# Nanobody variants against the restriction enzyme MthTI

The nanobody covers a largely acidic surface near the C-terminus of the type II restriction enzyme MthTI, where beta strands lie between short helical stretches and loops. All structures and binding outcomes described here come from computational prediction, not from measurement.

Target sequence: MSNLLQAIMNIKSIQERNLGSYKGVQDSKNRMNQMGVTLEVFLKDAFCNTFDIENKDLVYSEYFSYLGNQNNPPDMILKGGDAVEVKKITGIKTSIQLNSSYPKSKLFVSDSRITEACKNCEDWEVKDIIYAIGTIPNRVLKLMFFVYGDCYAASPSIYQRIVEEVKGGLHSTGLEFSETNELGRINRVDPLGITDLRVRGMWIIKHPIKVFKNIIPPESIKNNNFNLIALMKAEKYKQFPKKDRKRIEAEDNIEVTDVKIKDPDNPAKLLDSVLVRYDEI

Starting nanobody: EVQLVESGGGVVQPGGSLRLSCAASGFTFSKFWMSWVRQAPGKGPEWVSRISGKGTWTYYADSVKGRFTISRDNSKNTLYLQMNSLRPEDTALYYCARWGYNDTMDQSSSQGTLVTVSS

Co-folded model of the target and the binder:
């Protein structure tokens, strides 16, 4: 079974192998544009260690219980492990678009946005979710940030309360609303009855570099060829196999650091957390 | 309990050198990035240098680059700052801190070690 610690070590290995010796490829050899792959394929290869294997689909089927589509979260589920949601963005100043889905602290099998195939891929009720955020200025992967949802998103009730308050405000206008999963829908608003208004929430979230600036020194990401950063609660880190924890802690160019982050539900509280870094200068 | 104890300060002439030490206890030293911070009389704290947990990466404020060297010995739970080519403006109380807690430096009960650069 694969996990995030194994994926991190596989990314480090391919980055180190490709820097000076990869045939016919420039110094950005395992970057998506240089290798002709999407961020999602790069991440699947990271979990499966399949960067240079032709029969990837066979290996993917051994490691993933679910591979998703572009319309439904998550993008993948590791067998017996975490869910992964992939986001691509061009820079750290740009907020990450989540569309009509607020960010998830955890993934629940009861979520209306996941497919029946996802619900049935395993016997599960709740999973940890990794937001795998690739920052790709000028089509070059410069930053790979893995952050668990429970470090980054608040509990669902916080977002659900806001949705219900906004819906309530819309309904108080006296307009005739149709039943919808959106915030509101008003049909036939013009004299000919050929125009409908859809009211949709478009959720966005700040880049984790901005959110976690207190534990990521700005000088440590400036002018690097590539940065990999992973953030998780300390209790999550301890749940990884001891073998994988010992291996990653022993890697020469990987730093595993104890940090504290603000609780997304209550910023007055600090959560014991682990920050994993691989910086390529 | 977390303890950070600084030593090695003193009075030196401009152009001189000092080596500061910070003895750490009460936590797993190698799990934390460490910083040196200084505070000149009548001024706020100024970050000087930072080192990663294994010592792989080091960083310096522009005012000290090329003159100061941060290092650590994880087997002895000790952080160091080698200060060369000292200037009068380096006069300050120097203290070490764990990085990764919040906006303020995570400081021990230690009061730091005083460095005075004067002729």
């Amino acid at each position: 079974m694969s996990n995030l610690l194994q994926a991190i070590m596989n990314i480090k290995s391919i980055q180190e192998r490709n820097l000076g010796s990869y045939k016919g490829v420039q110094d950005s050899k395992n970057r998506m544009n240089q290798m002709g792959v999407t961020l999602e394929v790069f991440l699947k290869d990271a979990f499966c260690n399949t960067f240079d294997i032709e029969n990837k689909d066979l290996v993917y089927s051994e490691y993933f219980s679910y591979l998703g589509n572009q319309n439904n979260p998550p993008d993948m589920i590791l067998k017996g492990g975490d869910a992964v949601e992939v986001k691509k963005i061009t820079g750290i100043k740009t907020s990450i678009q989540l569309n009509s889905s607020y960010p998830k602290s955890k993934l629940f099998v009861s979520d209306s946005r996941i497919t029946e195939a996802c619900k049935n891929c395993e016997d599960w009720e709740v999973k940890d979710i990794i937001y795998a955020i690739g920052t790709i200025p000028n089509r070059v992967l410069k930053l790979m940030f893995f952050v668990y949802g429970d470090c980054y998103a608040a509990s669902p009730s916080i977002y659900q309360r806001i949705v219900e308050e906004v819906k309530g405000g819309l309904h108080s206008t006296g307009l005739e609303f149709s039943e919808t999963n959106e915030l509101g829908r008003i049909n036939r608003v013009d004299p000919l009855g050929i125009t409908d208004l859809r009211v949709r929430g478009m959720w966005i979230i700040k880049h984790p570099i901005k959110v976690f600036k207190n534990i990521i020194p700005p000088e440590s990401i400036k002018n690097n060829n590539f940065n990999l950063i992973a953030l998780m609660k300390a209790e999550k880190y301890k749940q990884f196999p001891k073998k994988d924890r010992k291996r990653i802690e022993a890697e020469d160019n990987i730093e595993v650091t104890d940090v504290k982050i603000k609780d997304p539900d209550n910023p007055a509280k600090l959560l014991d957390s682990v920050l994993v870094r691989y910086d390529e200068i | 309990e977390v303890q950070l104890v600084e030593s090695g300060g003193g009075v030196v002439q401009p152009g001189g050198s000092l080596r500061l030490s910070c003895a750490a206890s009460g936590f797993t030293f190698s799990k934390f990035w460490m910083s040196w911070v200084r505070q000149a009389p009548g001024k706020g704290p100024e970050w000087v240098s930072r080192i990663s947990g294994k010592g792989t990466w080091t960083y310096y404020a522009d005012s000290v680059k090329g003159r100061f060297t941060i290092s650590r010995d994880n087997s002895k739970n000790t952080l160091y700052l080698q200060m060369n080519s000292l200037r009068p403006e380096d006069t300050a109380l120097y203290y070490c801190a764990r990085w990764g807690y919040n906006d303020t430096m995570d400081q021990s009960s230690s009061q730091g070690t005083l460095v005075t650069v004067s002729s």

Residues are numbered sequentially along each chain, not by an antibody scheme. At the start, the binder's loop from S52 to W57 gathers around target E255, binder W33 lies against target P217 and T257, and binder W99 to Y101 reach target N214 and K260. Each mutant is made from the running best, initially this starting design, and compared with it.

1. What happens when R50A and T56F are made together? Binder R50 rests against target P217 and forms a salt bridge with E219, while binder T56 hydrogen-bonds to target E255. The mutant ranks far better, and both replacements enter the running best. A50 has no lasting contact, whereas F56 lies along target D252 to E255 and bonds to E255 through its backbone. Binder G55 also gains a backbone bond to E255, and binder Y59 reaches target P217 and N224. Either the broader contact at 56 or the room freed at 50 could help, and this comparison cannot separate them.

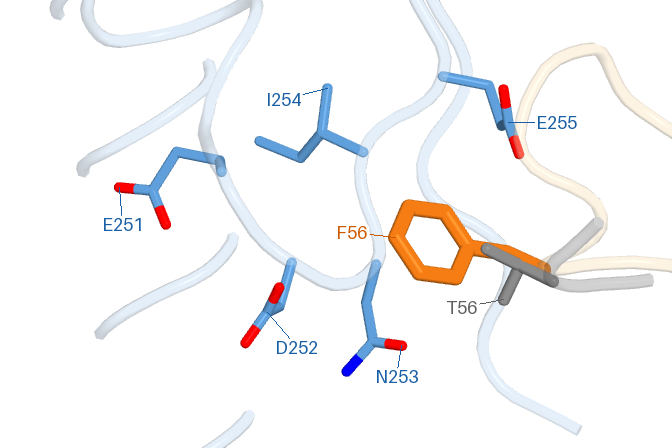
T56F beside target E251 to E255, with the old side chain gray, the new one orange and target residues blue. The close-ups each come from a single predicted structure, whose polar contacts are dashed; only those that persist from model to model count as bonds in the text.

2. Binder W57 leans on target N253, D279 and I281, so how does W57E fare? It ranks far worse, and the tryptophan stays. The glutamate still touches D279, but brings its negative charge close to both that residue and target E255. Binder G55 loses its bond to E255, and F56 loses contact with target D252 and N253. Charge repulsion, together with the loss of the aromatic surface, probably unsettles the loop.

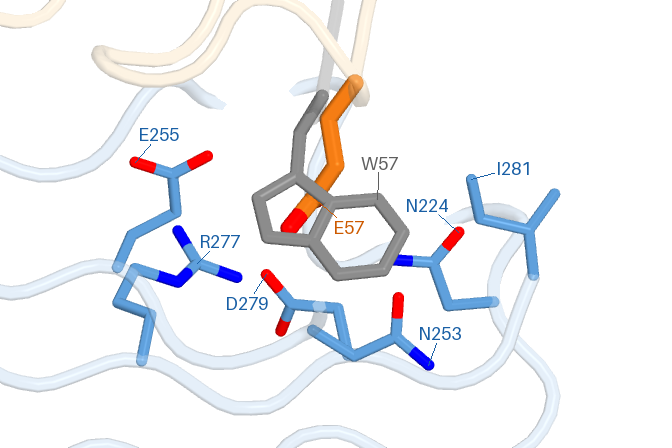
W57E among target N224, N253, E255, R277, D279 and I281.

3. What does F56H do, given that the binder's phenylalanine spans target D252 to E255? The replacement is predicted to be harmful and is dropped. Histidine hydrogen-bonds to target N253 and the backbone of D252, but gives up the contacts with I254 and E255, and binder G55 loses its E255 bond too. The polar ring may draw this part of the loop toward new partners at the expense of its hold on E255.

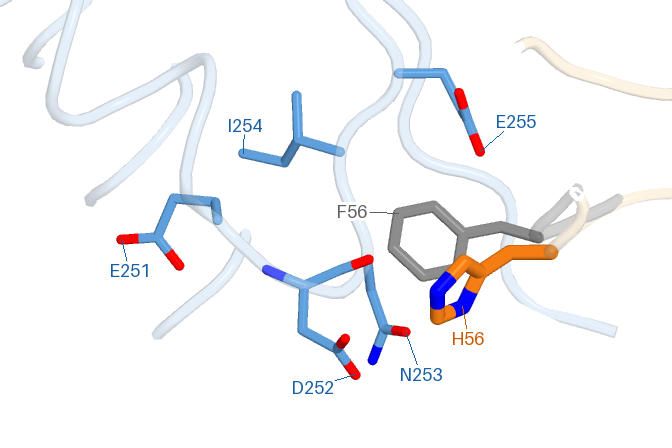
F56H next to the target stretch from E251 to E255.

4. Binder G55 meets the target only through a backbone hydrogen bond to E255, so what follows from G55H? The mutant ranks about the same, leaving the running best unchanged. Histidine keeps that bond, touches target D252, N253 and E255, and bonds to the backbone of N253 and I254. Meanwhile, binder K54 and F56 each give up some contact nearby. There appears to be room for a side chain here, though its gains may only offset its neighbors' losses.

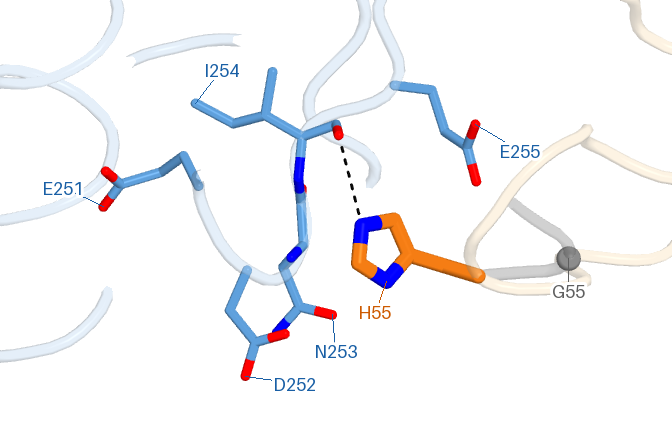
G55H with target E251, D252, N253, I254 and E255.

5. How does W57Y compare, when the binder's tryptophan touches target N253, D279 and I281? It ranks slightly higher and becomes the running best. Tyrosine sits against target N253, E255 and D279 and hydrogen-bonds to the backbone of N253 and D279. The small gain plausibly comes from keeping an uncharged aromatic ring while adding a hydroxyl suited to these polar surroundings.

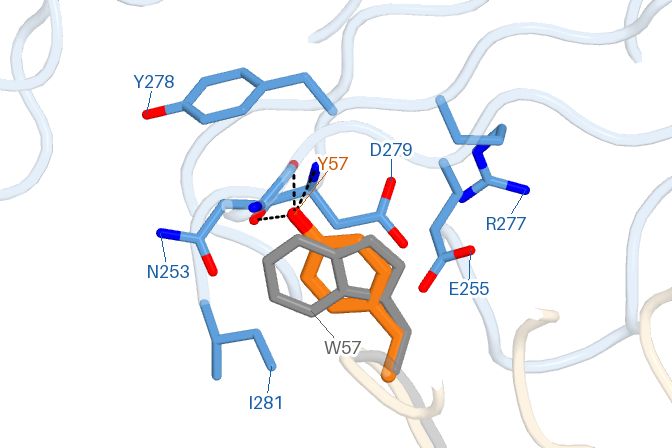
W57Y amid target N253, E255, R277 to D279 and I281.

6. Binder N102 only grazes target N214, K262 and L270, so what is the effect of N102S? It is predicted to be harmless but no improvement, and is not kept. Serine settles against target L270. Around target E219, binder Y60 gains a backbone bond as binder W47 loses contact. Exchanging one small polar group for another at the rim seems to matter little.

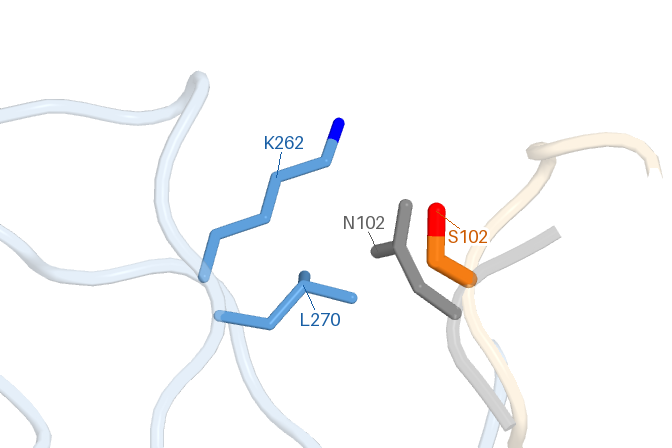
N102S near target K262 and L270.

7. And what of N102A, which removes the amide from that same lightly engaged asparagine? The ranking hardly moves, so N102 remains. Alanine just brushes target N214, while elsewhere binder W33 bonds to target T257 and binder Y101 meets target K262. This suggests that the amide contributes little to the interface.

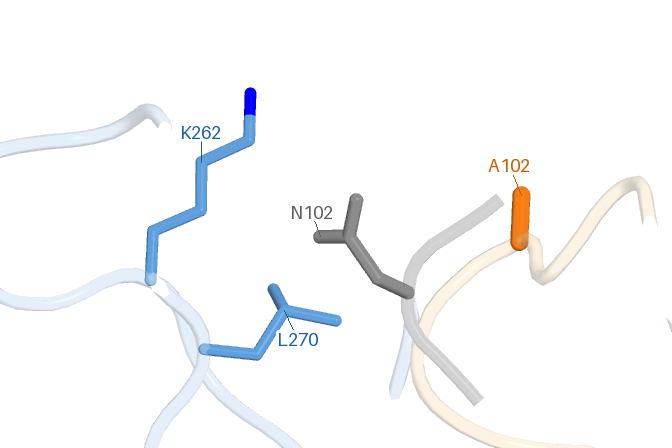
N102A near target K262 and L270.

8. What comes of F56T, which puts the starting threonine in place of the ring lying along target D252 to E255? The mutant ranks about level with the running best, which keeps F56. Threonine touches E255 and bonds to it through both side chain and backbone, although binder G55 loses its own bond there. Threonine and phenylalanine both engage E255 whereas histidine does not, which may explain the pattern at this position. The result also points to R50A as the likelier source of the first mutant's gain, with the caution that position 57 has since changed.

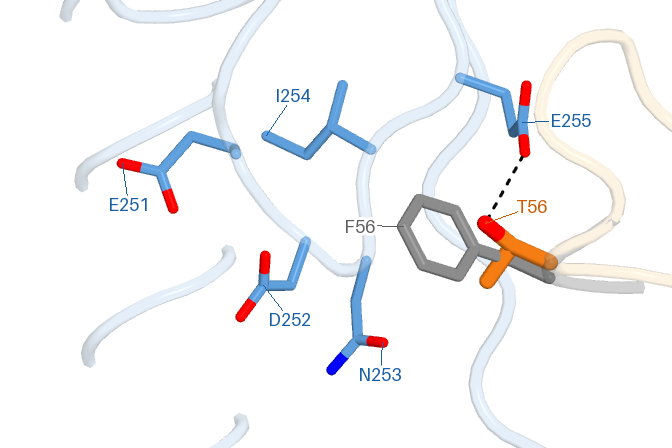
F56T alongside target E251 to E255.

9. How does N102G fare, removing the whole side chain of the residue that skims target N214, K262 and L270? It is computed to be favorable and is carried forward. Glycine itself makes no consistent contact. However, binder Y101 now touches target V259, binder Y59 meets target P217, and binder K65 forms a salt bridge with target E219, which binder W47 leaves. Since serine and alanine bring no gain, glycine's backbone freedom is a plausible cause, letting other residues seat better.

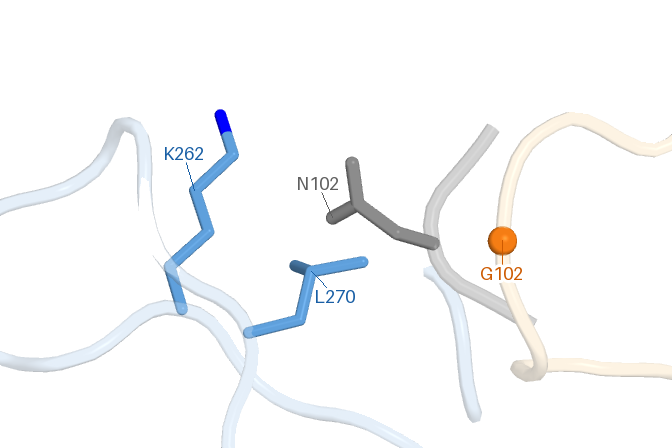
N102G near target K262 and L270.

10. What does G55N change at the binder glycine whose backbone bonds to target E255? It is computed to be neutral, and the running best retains glycine. Asparagine preserves the backbone bond and adds no contact of its own, while binder K31 trades its packing against target D258 for a salt bridge with E249. As with histidine, the position seems to tolerate a side chain without profiting from it.

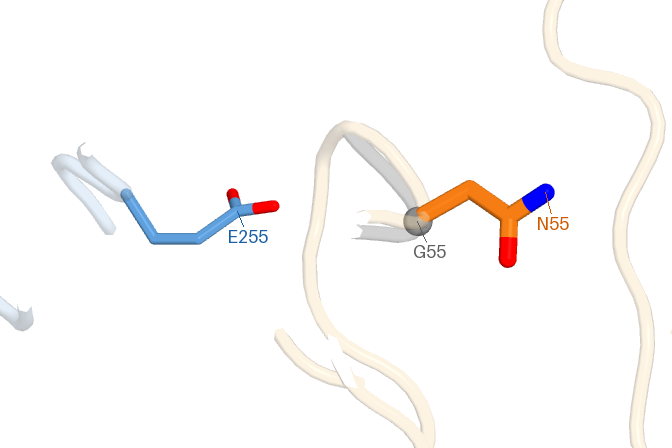
G55N beside target E255.

11. Binder Y101 lies across target D258, V259 and K260, so how does Y101V rank? It comes out about even and is not adopted. Valine touches only K260, while binder W47 gains contact with target P218 and E219 and the salt bridge from binder K65 is lost. A smaller nonpolar group against K260 may be enough, or the shifts elsewhere may compensate for the missing ring.

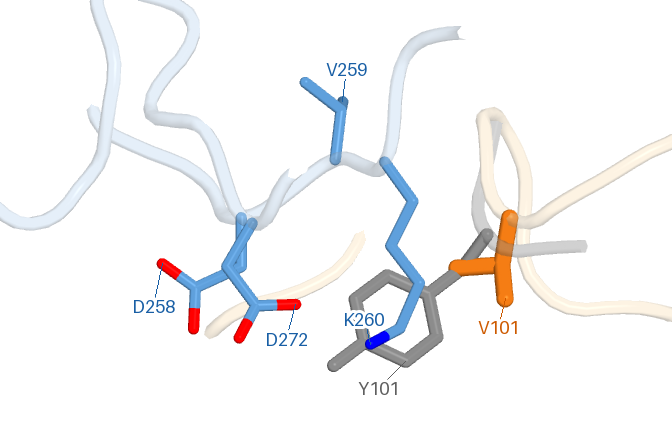
Y101V with target D258, V259, K260 and D272.

12. What is the result of G53N, at another binder glycine with a backbone bond to target E255? The replacement is predicted to weaken binding greatly and is discarded. Asparagine keeps that bond and adds others to target E255, T257 and the backbone of V256. Yet binder G55 loses its bond to E255, F56 no longer rests against that residue, and Y59 leaves target P217. A side chain here probably crowds a closely fitted turn, costing more than the new hydrogen bonds return.

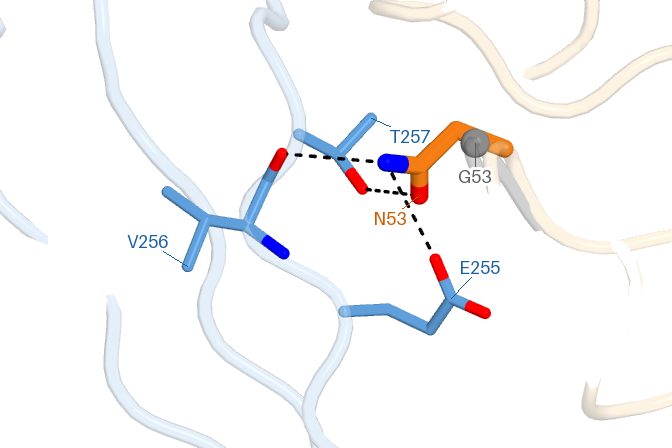
G53N against target E255, V256 and T257.

13. Binder G100 pairs backbone to backbone with target K260, so what happens with G100R? The mutant ranks lower, and glycine stays. Arginine pairs instead with the backbone of target N214, lies over P217 and P218, and forms a salt bridge with E219. Binder Y101 loses target V259 and K260, and binder K65 loses E219. The loop apparently shifts away from the K260 strand, for a salt bridge that merely replaces an existing one.

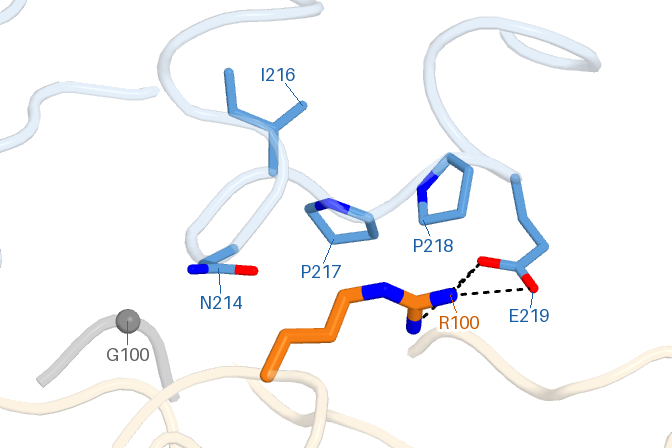
G100R, with the old binder laid onto the new pose, near target N214 and I216 to E219.

14. How does G100Y fare at that same backbone partner of target K260? It is computed to be unfavorable, so the running best stands. Tyrosine retains the backbone bond and adds contact with target V259 and K260, but binder Y59 and K65 both lose target E219, even as W47 gains it. The local contacts alone do not explain the drop. Taken with arginine, it suggests that bulk at position 100 alters how the whole binder sits.

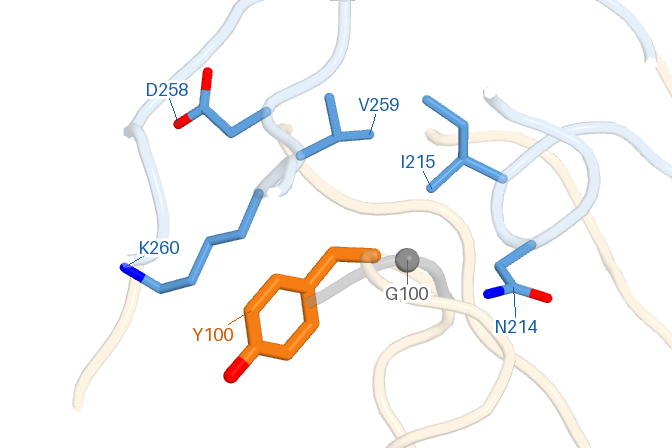
G100Y among target N214, I215 and D258 to K260.

The best design overall is mutant 9, carrying R50A, T56F, W57Y and N102G. It ranks far better than the start, and its interface is predicted with confidence.

Final nanobody: EVQLVESGGGVVQPGGSLRLSCAASGFTFSKFWMSWVRQAPGKGPEWVSAISGKGFYTYYADSVKGRFTISRDNSKNTLYLQMNSLRPEDTALYYCARWGYGDTMDQSSSQGTLVTVSS

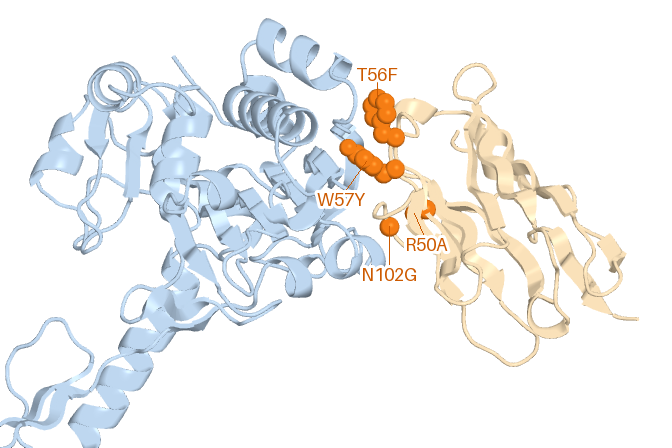
The final complex, with the target pale blue, the binder pale orange and the side chains that differ from the start as orange spheres.

Against this target, the predictions favor a binder whose residues 52 to 56 cradle target E255, largely through backbone hydrogen bonds. Within that loop they favor glycine at 53, tolerate histidine or asparagine at 55, and accept phenylalanine or threonine at 56. Position 57 is best filled by an uncharged aromatic residue, with tyrosine slightly ahead of tryptophan. Binder K31, F32, W33, Y59 and W99 carry much of the remaining modelled interface, though none is varied here.

The predictions also favor glycine at binder 100, which pairs with target K260, glycine at 102, and probably a small side chain at 50, while either tyrosine or valine serves at 101. They disfavor negative charge at 57, histidine at 56, asparagine at 53 and bulk at 100, even where those side chains make new contacts of their own.